An aspartate sits in a loop between helical stretches of our target, its negative charge close to a patch of hydrophobic side chains. What should a binder set against such a surface? The target is the phage XkdN-like tail assembly chaperone, TAC, from Paenibacillus aquistagni, possibly just one domain of it.

Target sequence: MNRDPRLTLADLVAKKLQKQEKKRKTKDYFVPSLEGNVLIEQPEEAIVLKSMDMMGDGNLTSIVAAYDYLIYNSIAVFRDPELHKEYEIIDPIDIVSALLELNERFQIGEAITKMSGIEDLGNDVKN

Starting binder, a 113-residue nanobody: DVQLQASGGGSVQAGGSLRLSCVASQNISGIILVGWYRQVPGSQRERVALIFGASIKYAGSVEGRFTISRDNAKNSIYLQMNNLKPEDSAVYYCRARLSESYWGQGTQVTVSS

Modelled complex:
Amino acid sequence: MNRDPRLTLADLVAKKLQKQEKKRKTKDYFVPSLEGNVLIEQPEEAIVLKSMDMMGDGNLTSIVAAYDYLIYNSIAVFRDPELHKEYEIIDPIDIVSALLELNERFQIGEAITKMSGIEDLGNDVKN
Amino acid sequence: DVQLQASGGGSVQAGGSLRLSCVASQNISGIILVGWYRQVPGSQRERVALIFGASIKYAGSVEGRFTISRDNAKNSIYLQMNNLKPEDSAVYYCRARLSESYWGQGTQVTVSS
């Protein structure tokens, strides 16, 4: 078996610097019910991991809650205090169901999961 | 970063009109939430009007007198203010919400009796 290409210390330092400079991915996403684009920002790893914990029991309610959590933490405009006032939001997460139809919550949640490099087992083309 | 430049303020007598303009440094067509706010010294900044997608909302004190609009081709947000009252005197700020809020520098509106 041939040896793998060797990494030097300089190569490892360069890879670390590239990782530190890596920017969060963003995506403009058209939301039909709002008649406008929102900016989706790739969520932090901790947010993604928590959403996976939330959907771990496989119940539809848990999956929708996990998608709402991802959406809330990935779309900064949904965290805007003025929108919360306008829609009379008490629990911040409820802004997601107030602004989006159920099918949009699934579609956007899936898009965020794919943007993070994780496949959505519940929303694959099996429908 | 989005920079916003507000203009169009001035002094008018009660019953008069002003049109505020806010020009963005870059394309705002993808920004779903924009608005106008105002502030008098010693008070909190208050929402005057906002556009959120297809929705337009006004503070009750200005409804029927003020009209917010946007022109994405000109990267601009406008506030048409009609039938102005002394209580409308304030510094007016435009706002665009993306990942962060971006604010204009403010334009003074002064309405005299």

Numbering runs sequentially along each chain, not by an antibody scheme. Every structure here is computed, and the effect of each substitution is inferred from those models rather than measured.

That aspartate is the target's Asp80, and it starts out paired with the binder's Arg95 and Arg97. How would you characterise the impact of p.Gly30Met, p.Lys57Tyr and p.Arg97His on the bound state? In the binder, CDR1's Gly30 grazes target Asn37, and CDR2's Lys57 rests on target Glu86. Besides its salt bridge, CDR3's Arg97 contacts target Val77 and hydrogen-bonds to the backbone of target Ala76.

Prediction: The bound state is greatly destabilised. No reliable pose emerges. Losing two positive charges near acidic residues may hurt, but we cannot single out a substitution.

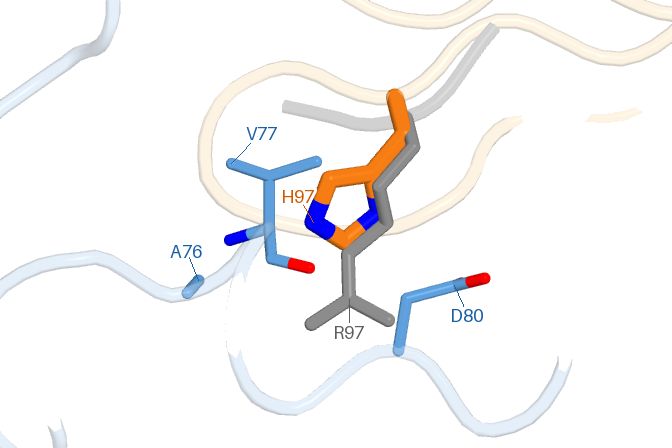
p.Arg97His overlaid on the earlier pose, with the old side chain gray, the new one orange, and target Ala76, Val77 and Asp80 blue. Throughout, dashed lines are the polar contacts of just the one model drawn; a bond that most other predictions lack is treated as absent in the text.

Is the p.Leu33Asn variant an improvement over the starting design? The binder's Leu33, in CDR1, lies against target Val77 and Asp80.

Prediction: No, it's a long step backward. The binder's placement becomes uncertain, perhaps because a polar amide makes a poor cover for valine.

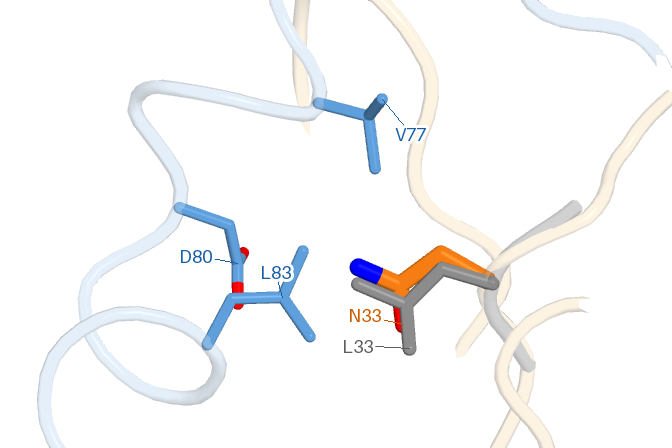
p.Leu33Asn overlaid on the earlier pose, near target Val77, Asp80 and Leu83.

Are p.Gly53Asn, p.Leu98Met and p.Ser101Met together harmful or helpful? The binder's Gly53, in CDR2, brushes target Leu34 and Glu35. In CDR3, Leu98 contacts target Leu39, and Ser101 skims target Asp80.

Prediction: Very harmful, apparently. The model finds no convincing arrangement, and we cannot tell which change is responsible.

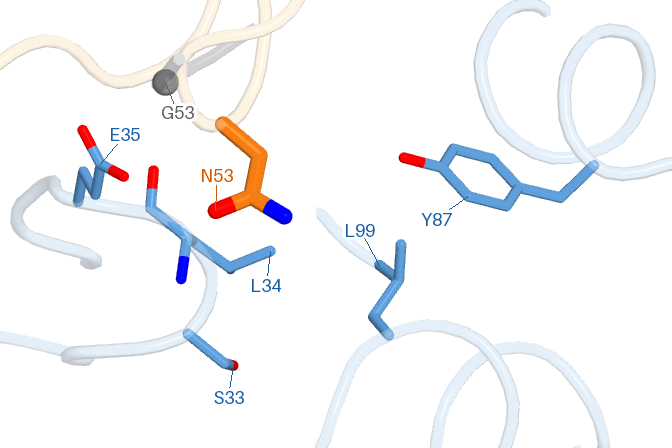
p.Gly53Asn overlaid on the earlier pose, beside target Leu34 and Glu35.

What does p.Ala54Asn do to the bound state? The binder's Ala54, in CDR2, touches target Glu35 and shares a backbone-to-backbone hydrogen bond with target Leu34.

Prediction: It is strongly destabilised. Yet both interactions survive, so the contacts do not explain the loss.

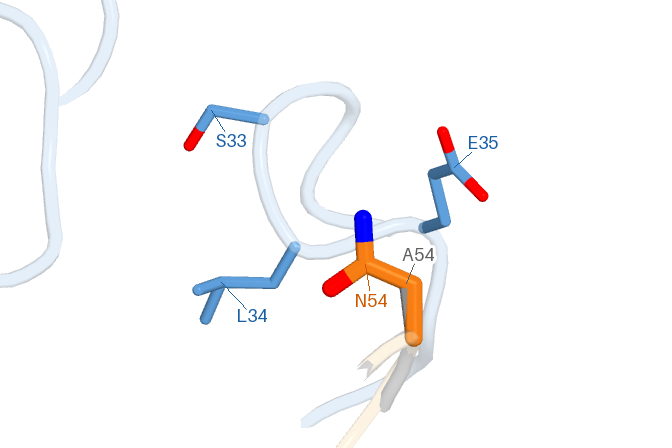
p.Ala54Asn beside target Ser33, Leu34 and Glu35.

Does p.Phe52Tyr improve on the starting design? The binder's Phe52, in CDR2, nestles among three target leucines, Leu34, Leu83 and Leu99.

Prediction: No, it falls far behind. No dependable pose remains. Tyrosine adds only a hydroxyl, but burying one among leucines probably costs it water without supplying another hydrogen-bond partner.

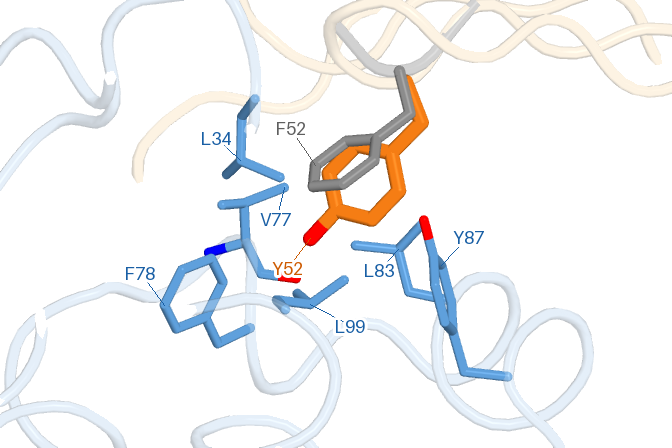
p.Phe52Tyr overlaid on the earlier pose, among target Leu34, Leu83 and Leu99.

Do p.Arg95Lys, p.Leu98Ile and p.Ser99Ala, all in CDR3, harm or help? The binder's Arg95 forms a salt bridge with target Asp80, Leu98 meets target Leu39, and Ser99 lightly touches target Glu41 and Ala76.

Prediction: They appear to do great harm. The binder adopts a different pose, with Lys95 pairing with target Asp91, Ile98 grazing target Ala65, and Ala99 resting on target Thr61. Conservative changes, taken together, need not conserve a binding mode.

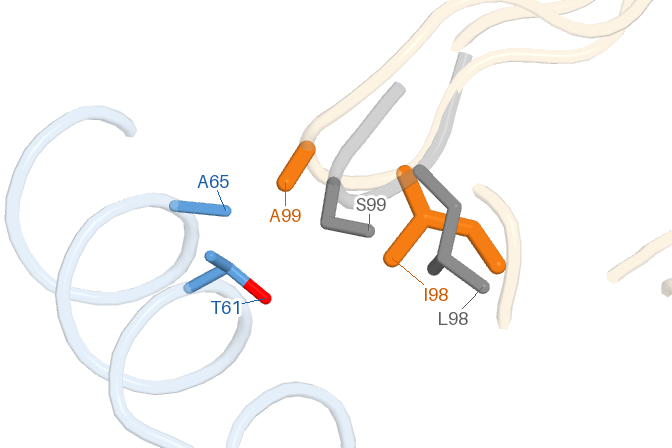
p.Ser99Ala and p.Leu98Ile near target Thr61 and Ala65, with the old binder overlaid on the new pose.

How does p.Leu33Tyr affect the bound state? It replaces the binder leucine lying on target Val77 and Asp80 with an aromatic ring.

Prediction: The bound state is severely weakened. Its geometry is left in doubt, and the ring may be too bulky for this spot.

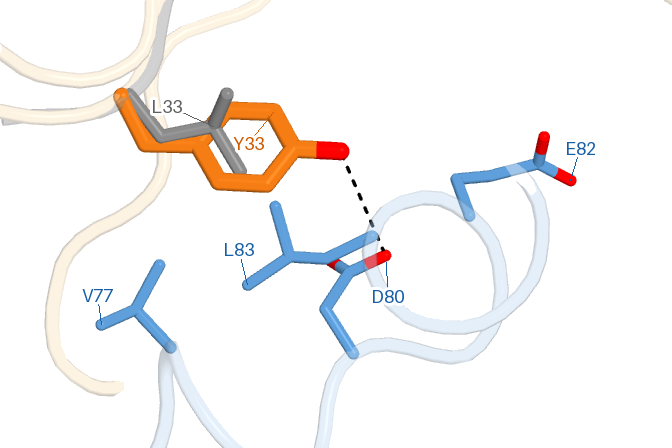
p.Leu33Tyr near target Val77, Asp80, Glu82 and Leu83.

Is p.Leu33Ile an improvement, then? The binder side chain facing target Val77 and Asp80 keeps its size and hydrophobicity but branches closer to the backbone.

Prediction: No, it's a major setback. The pose is again unresolved. Asparagine, tyrosine and isoleucine all fare badly, suggesting that leucine's particular shape matters as well as its chemistry.

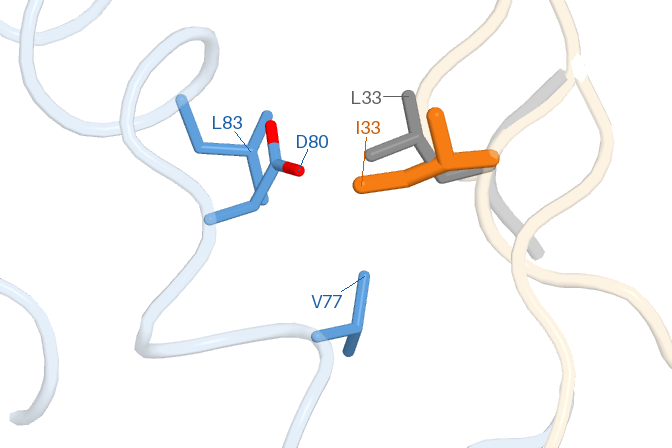
p.Leu33Ile overlaid on the earlier pose, near target Val77, Asp80 and Leu83.

Is p.Ser101Arg harmful or helpful? The binder's Ser101 makes only glancing contact with target Asp80.

Prediction: Decidedly harmful, it seems. No trustworthy complex forms. With two binder arginines already at that aspartate, a third might bring crowding or repulsion.

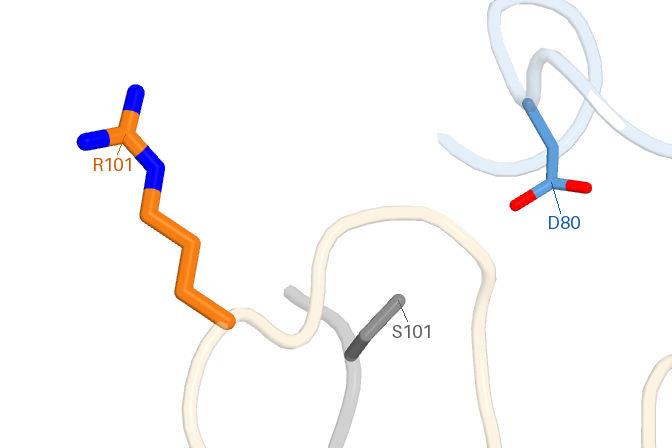
p.Ser101Arg overlaid on the earlier pose, near target Asp80.

How would you characterise the impact of p.Arg97Phe? Recall that the binder's Arg97 has a salt bridge to target Asp80, a hydrogen bond to target Ala76 and contact with target Val77.

Prediction: The bound state is stabilised, and this becomes the best design so far. Phe97 lies against all three residues. The binder's Leu33 leaves Asp80, while its Leu50, Lys57 and Arg95 gain contacts with target Glu86, Tyr87 and Glu82, respectively. Covering the alanine and valine with a ring probably outweighs the lost polar bonds.

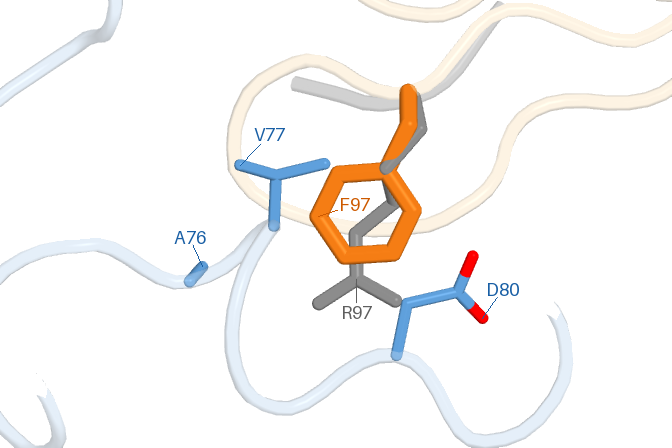
p.Arg97Phe against target Ala76, Val77 and Asp80.

With Phe97 carried forward, is p.Ile32Glu an improvement over the best design so far? The binder's Ile32, in CDR1, contacts target Leu34, Gly36, Asn37 and Val77.

Prediction: No, it's much worse. Glu32 keeps Val77, reaches target Val38 and Leu39, and hydrogen-bonds to the Leu39 backbone, while binder Tyr37 meets target Glu82. These gains may not repay burying a charge and leaving target Leu34 and Gly36 less covered.

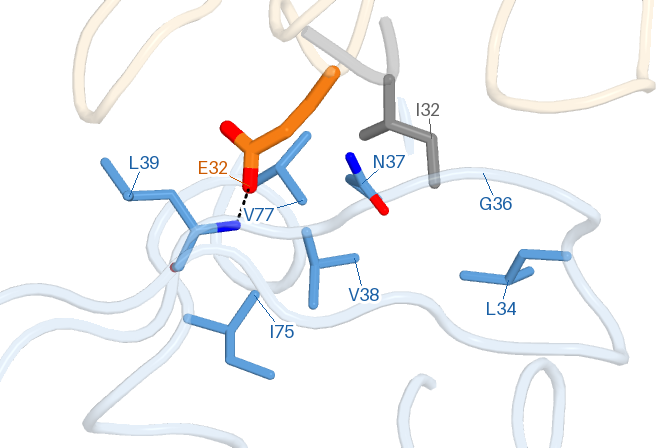
p.Ile32Glu among target Leu34, Gly36, Val38, Leu39 and Val77.

Does p.Ser55Thr hurt or help? The binder's Ser55, in CDR2, just reaches target Tyr87.

Prediction: Neither, apparently, so serine stays. Threonine's contact is equally faint, suggesting a peripheral position. Binder Tyr37 again meets target Glu82, without evident benefit.

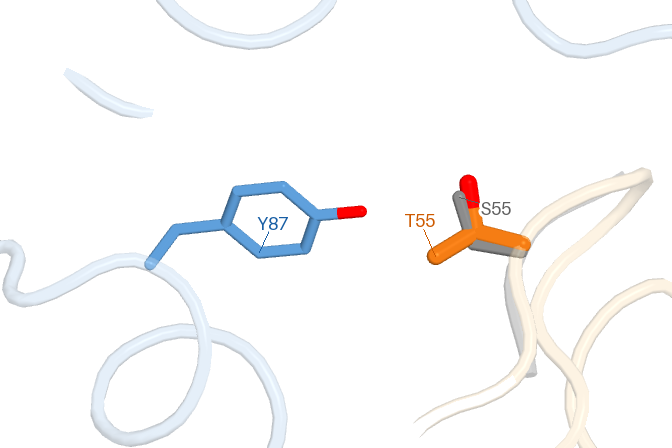
p.Ser55Thr beside target Tyr87.

What is the impact of p.Gly30Val on the bound state? The binder's Gly30 only grazes target Asn37.

Prediction: It is essentially unaltered, and glycine stays. Val30 rests on target Asp28, but a hydrocarbon probably gains little beside a carboxylate.

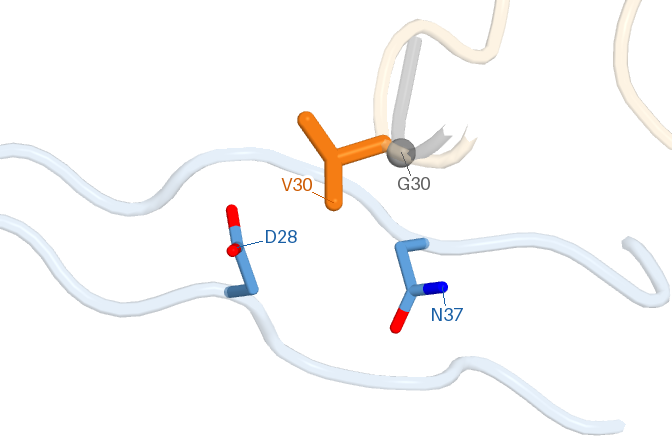
p.Gly30Val near target Asp28 and Asn37.

Do p.Ile32Glu, p.Gly53Val and p.Ser55Ala together beat the best design so far? The binder's Ile32 covers target Leu34, Gly36, Asn37 and Val77, Gly53 brushes target Leu34 and Glu35, and Ser55 skims target Tyr87.

Prediction: Yes, an improvement, and all three are kept. Glu32 contacts target Val38 and Val77 and bonds to the target Leu39 backbone. Val53 covers target Leu34 and Gly36, while Ala55 still only skims Tyr87. Elsewhere, binder Leu33 reaches target Leu83 and binder Tyr37 hydrogen-bonds to target Glu82, though binder Ala54 loses its backbone bond and Leu98 leaves Leu39.

Glu32 alone does badly, so its company matters. Val53 plausibly fills space that Ile32 vacates, but no variant separates its effect from that of Ala55.

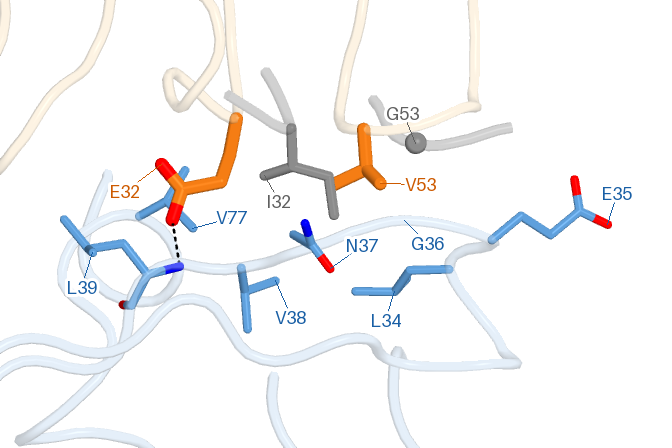
p.Ile32Glu and p.Gly53Val against target Leu34, Gly36, Val38, Leu39 and Val77.

Is p.Lys57Asn harmful or helpful? The binder's Lys57 now lies along target Glu86 and Tyr87.

Prediction: Very harmful, by all appearances. The model cannot settle on a pose. Lysine's reach and positive charge may both suit this acidic helix, and asparagine offers neither.

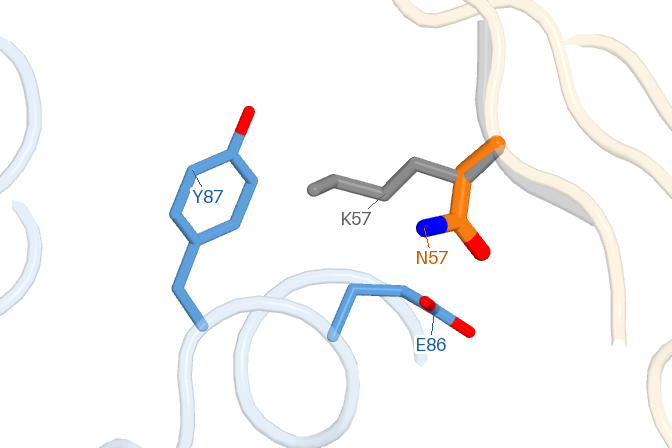
p.Lys57Asn overlaid on the earlier pose, beside target Glu86 and Tyr87.

How do p.Glu32Leu, p.Lys57Arg and p.Phe97Leu affect the bound state? The binder's Glu32 touches target Val38 and Val77 and bonds to the target Leu39 backbone. Its Lys57 contacts target Glu86 and Tyr87, and its Phe97 covers target Ala76, Val77 and Asp80.

Prediction: The bound state is sharply destabilised. No credible pose is found. A hydrogen-bonding side chain and a ring disappear while a charged group changes shape, so the blame cannot be divided.

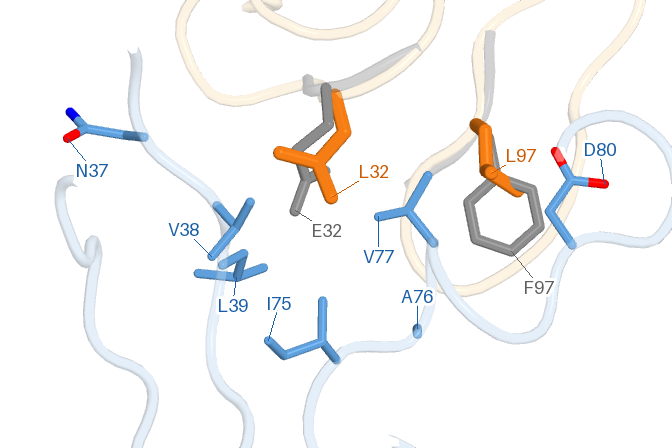
p.Glu32Leu and p.Phe97Leu overlaid on the earlier pose, near target Val38, Leu39, Ala76, Val77 and Asp80.

Is the p.Leu98Arg variant an improvement? In the best design so far, the binder's Leu98 has no consistent partner on the target.

Prediction: Yes, a step forward, and we keep it. Arg98 forms a salt bridge with target Asp28 and rests on target Leu39, although binder Ala54 eases away from target Glu35. Arginine likely suits this strand surface because its long stem can meet the leucine while its tip reaches the acid.

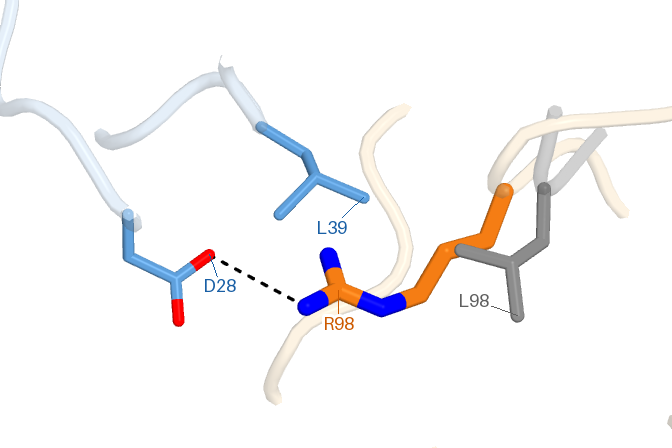
p.Leu98Arg with target Asp28 and Leu39.

Do p.Ala54Trp, p.Lys57Glu and p.Arg95Lys harm or help? The binder's Ala54 brushes target Leu34 and Glu35, and Lys57 rests on target Tyr87. Its Arg95 pairs with target Asp80 and touches target Glu82.

Prediction: They seem highly harmful. The binder has no well-defined position. Tryptophan's bulk, a negative charge near target Glu86 and a shorter partner for Asp80 could each contribute.

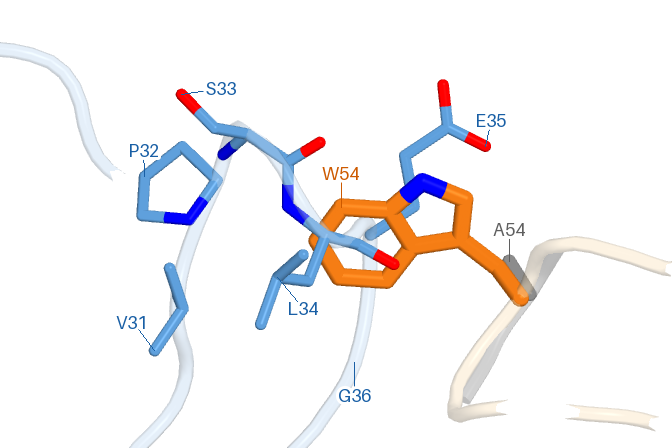
p.Ala54Trp overlaid on the earlier pose, beside target Leu34, Glu35 and Gly36.

How would you characterise the impact of p.Leu33Phe, p.Leu50Phe and p.Arg98Gly? The binder's Leu33 contacts target Val77 and Leu83, CDR2's Leu50 meets target Glu86, and Arg98 spans target Asp28 and Leu39.

Prediction: The bound state is greatly destabilised. The pose becomes unreliable. The rings may crowd the helices and glycine cannot keep the salt bridge, but these effects are not separable.

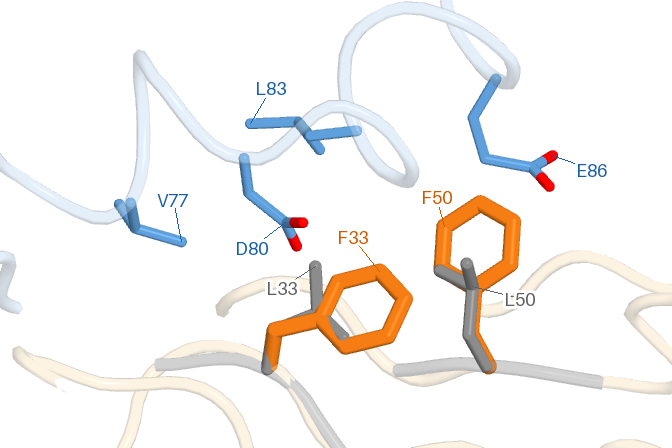
p.Leu33Phe and p.Leu50Phe overlaid on the earlier pose, near target Val77, Asp80, Leu83 and Glu86.

The best design overall thus carries p.Ile32Glu, p.Gly53Val, p.Ser55Ala, p.Arg97Phe and p.Leu98Arg. It is predicted to bind far better than the starting nanobody, with a confidently modelled interface.

Final sequence: DVQLQASGGGSVQAGGSLRLSCVASQNISGIELVGWYRQVPGSQRERVALIFVAAIKYAGSVEGRFTISRDNAKNSIYLQMNNLKPEDSAVYYCRAFRSESYWGQGTQVTVSS

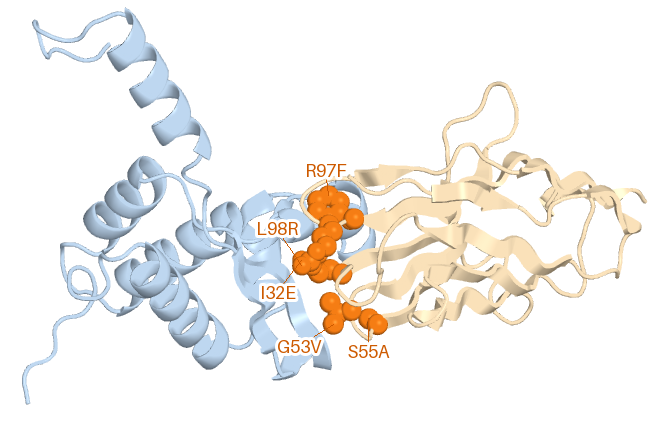
The final complex, with the target pale blue, the binder pale orange, and side chains that differ from the start as orange spheres.

So what does this target want? The predictions favor a closely fitted hydrophobic centre: binder Phe52 among target Leu34, Val77, Leu83, Tyr87 and Leu99, binder Leu33 on target Val77 and Leu83, and binder Phe97 over target Ala76, Val77 and Asp80. They favor binder Glu32, bonded to the target Leu39 backbone, only in the company of Val53 and Ala55.

Around that centre, they favor long, positive side chains. The binder's Arg95, Arg98 and framework Arg47 pair with target Asp80, Asp28 and Glu86, respectively, and its Lys57 lies on target Tyr87. Hydrogen bonds from binder Tyr37 and Ser99 to target Glu82 and Glu41 complete the rim, though neither these nor Arg47 is tested alone.

Binder positions 30 and 55 appear to tolerate small changes. The predictions argue against replacing the binder's Leu33, adding a hydroxyl at 52, placing asparagine at 54 or 57, or putting another arginine at 101.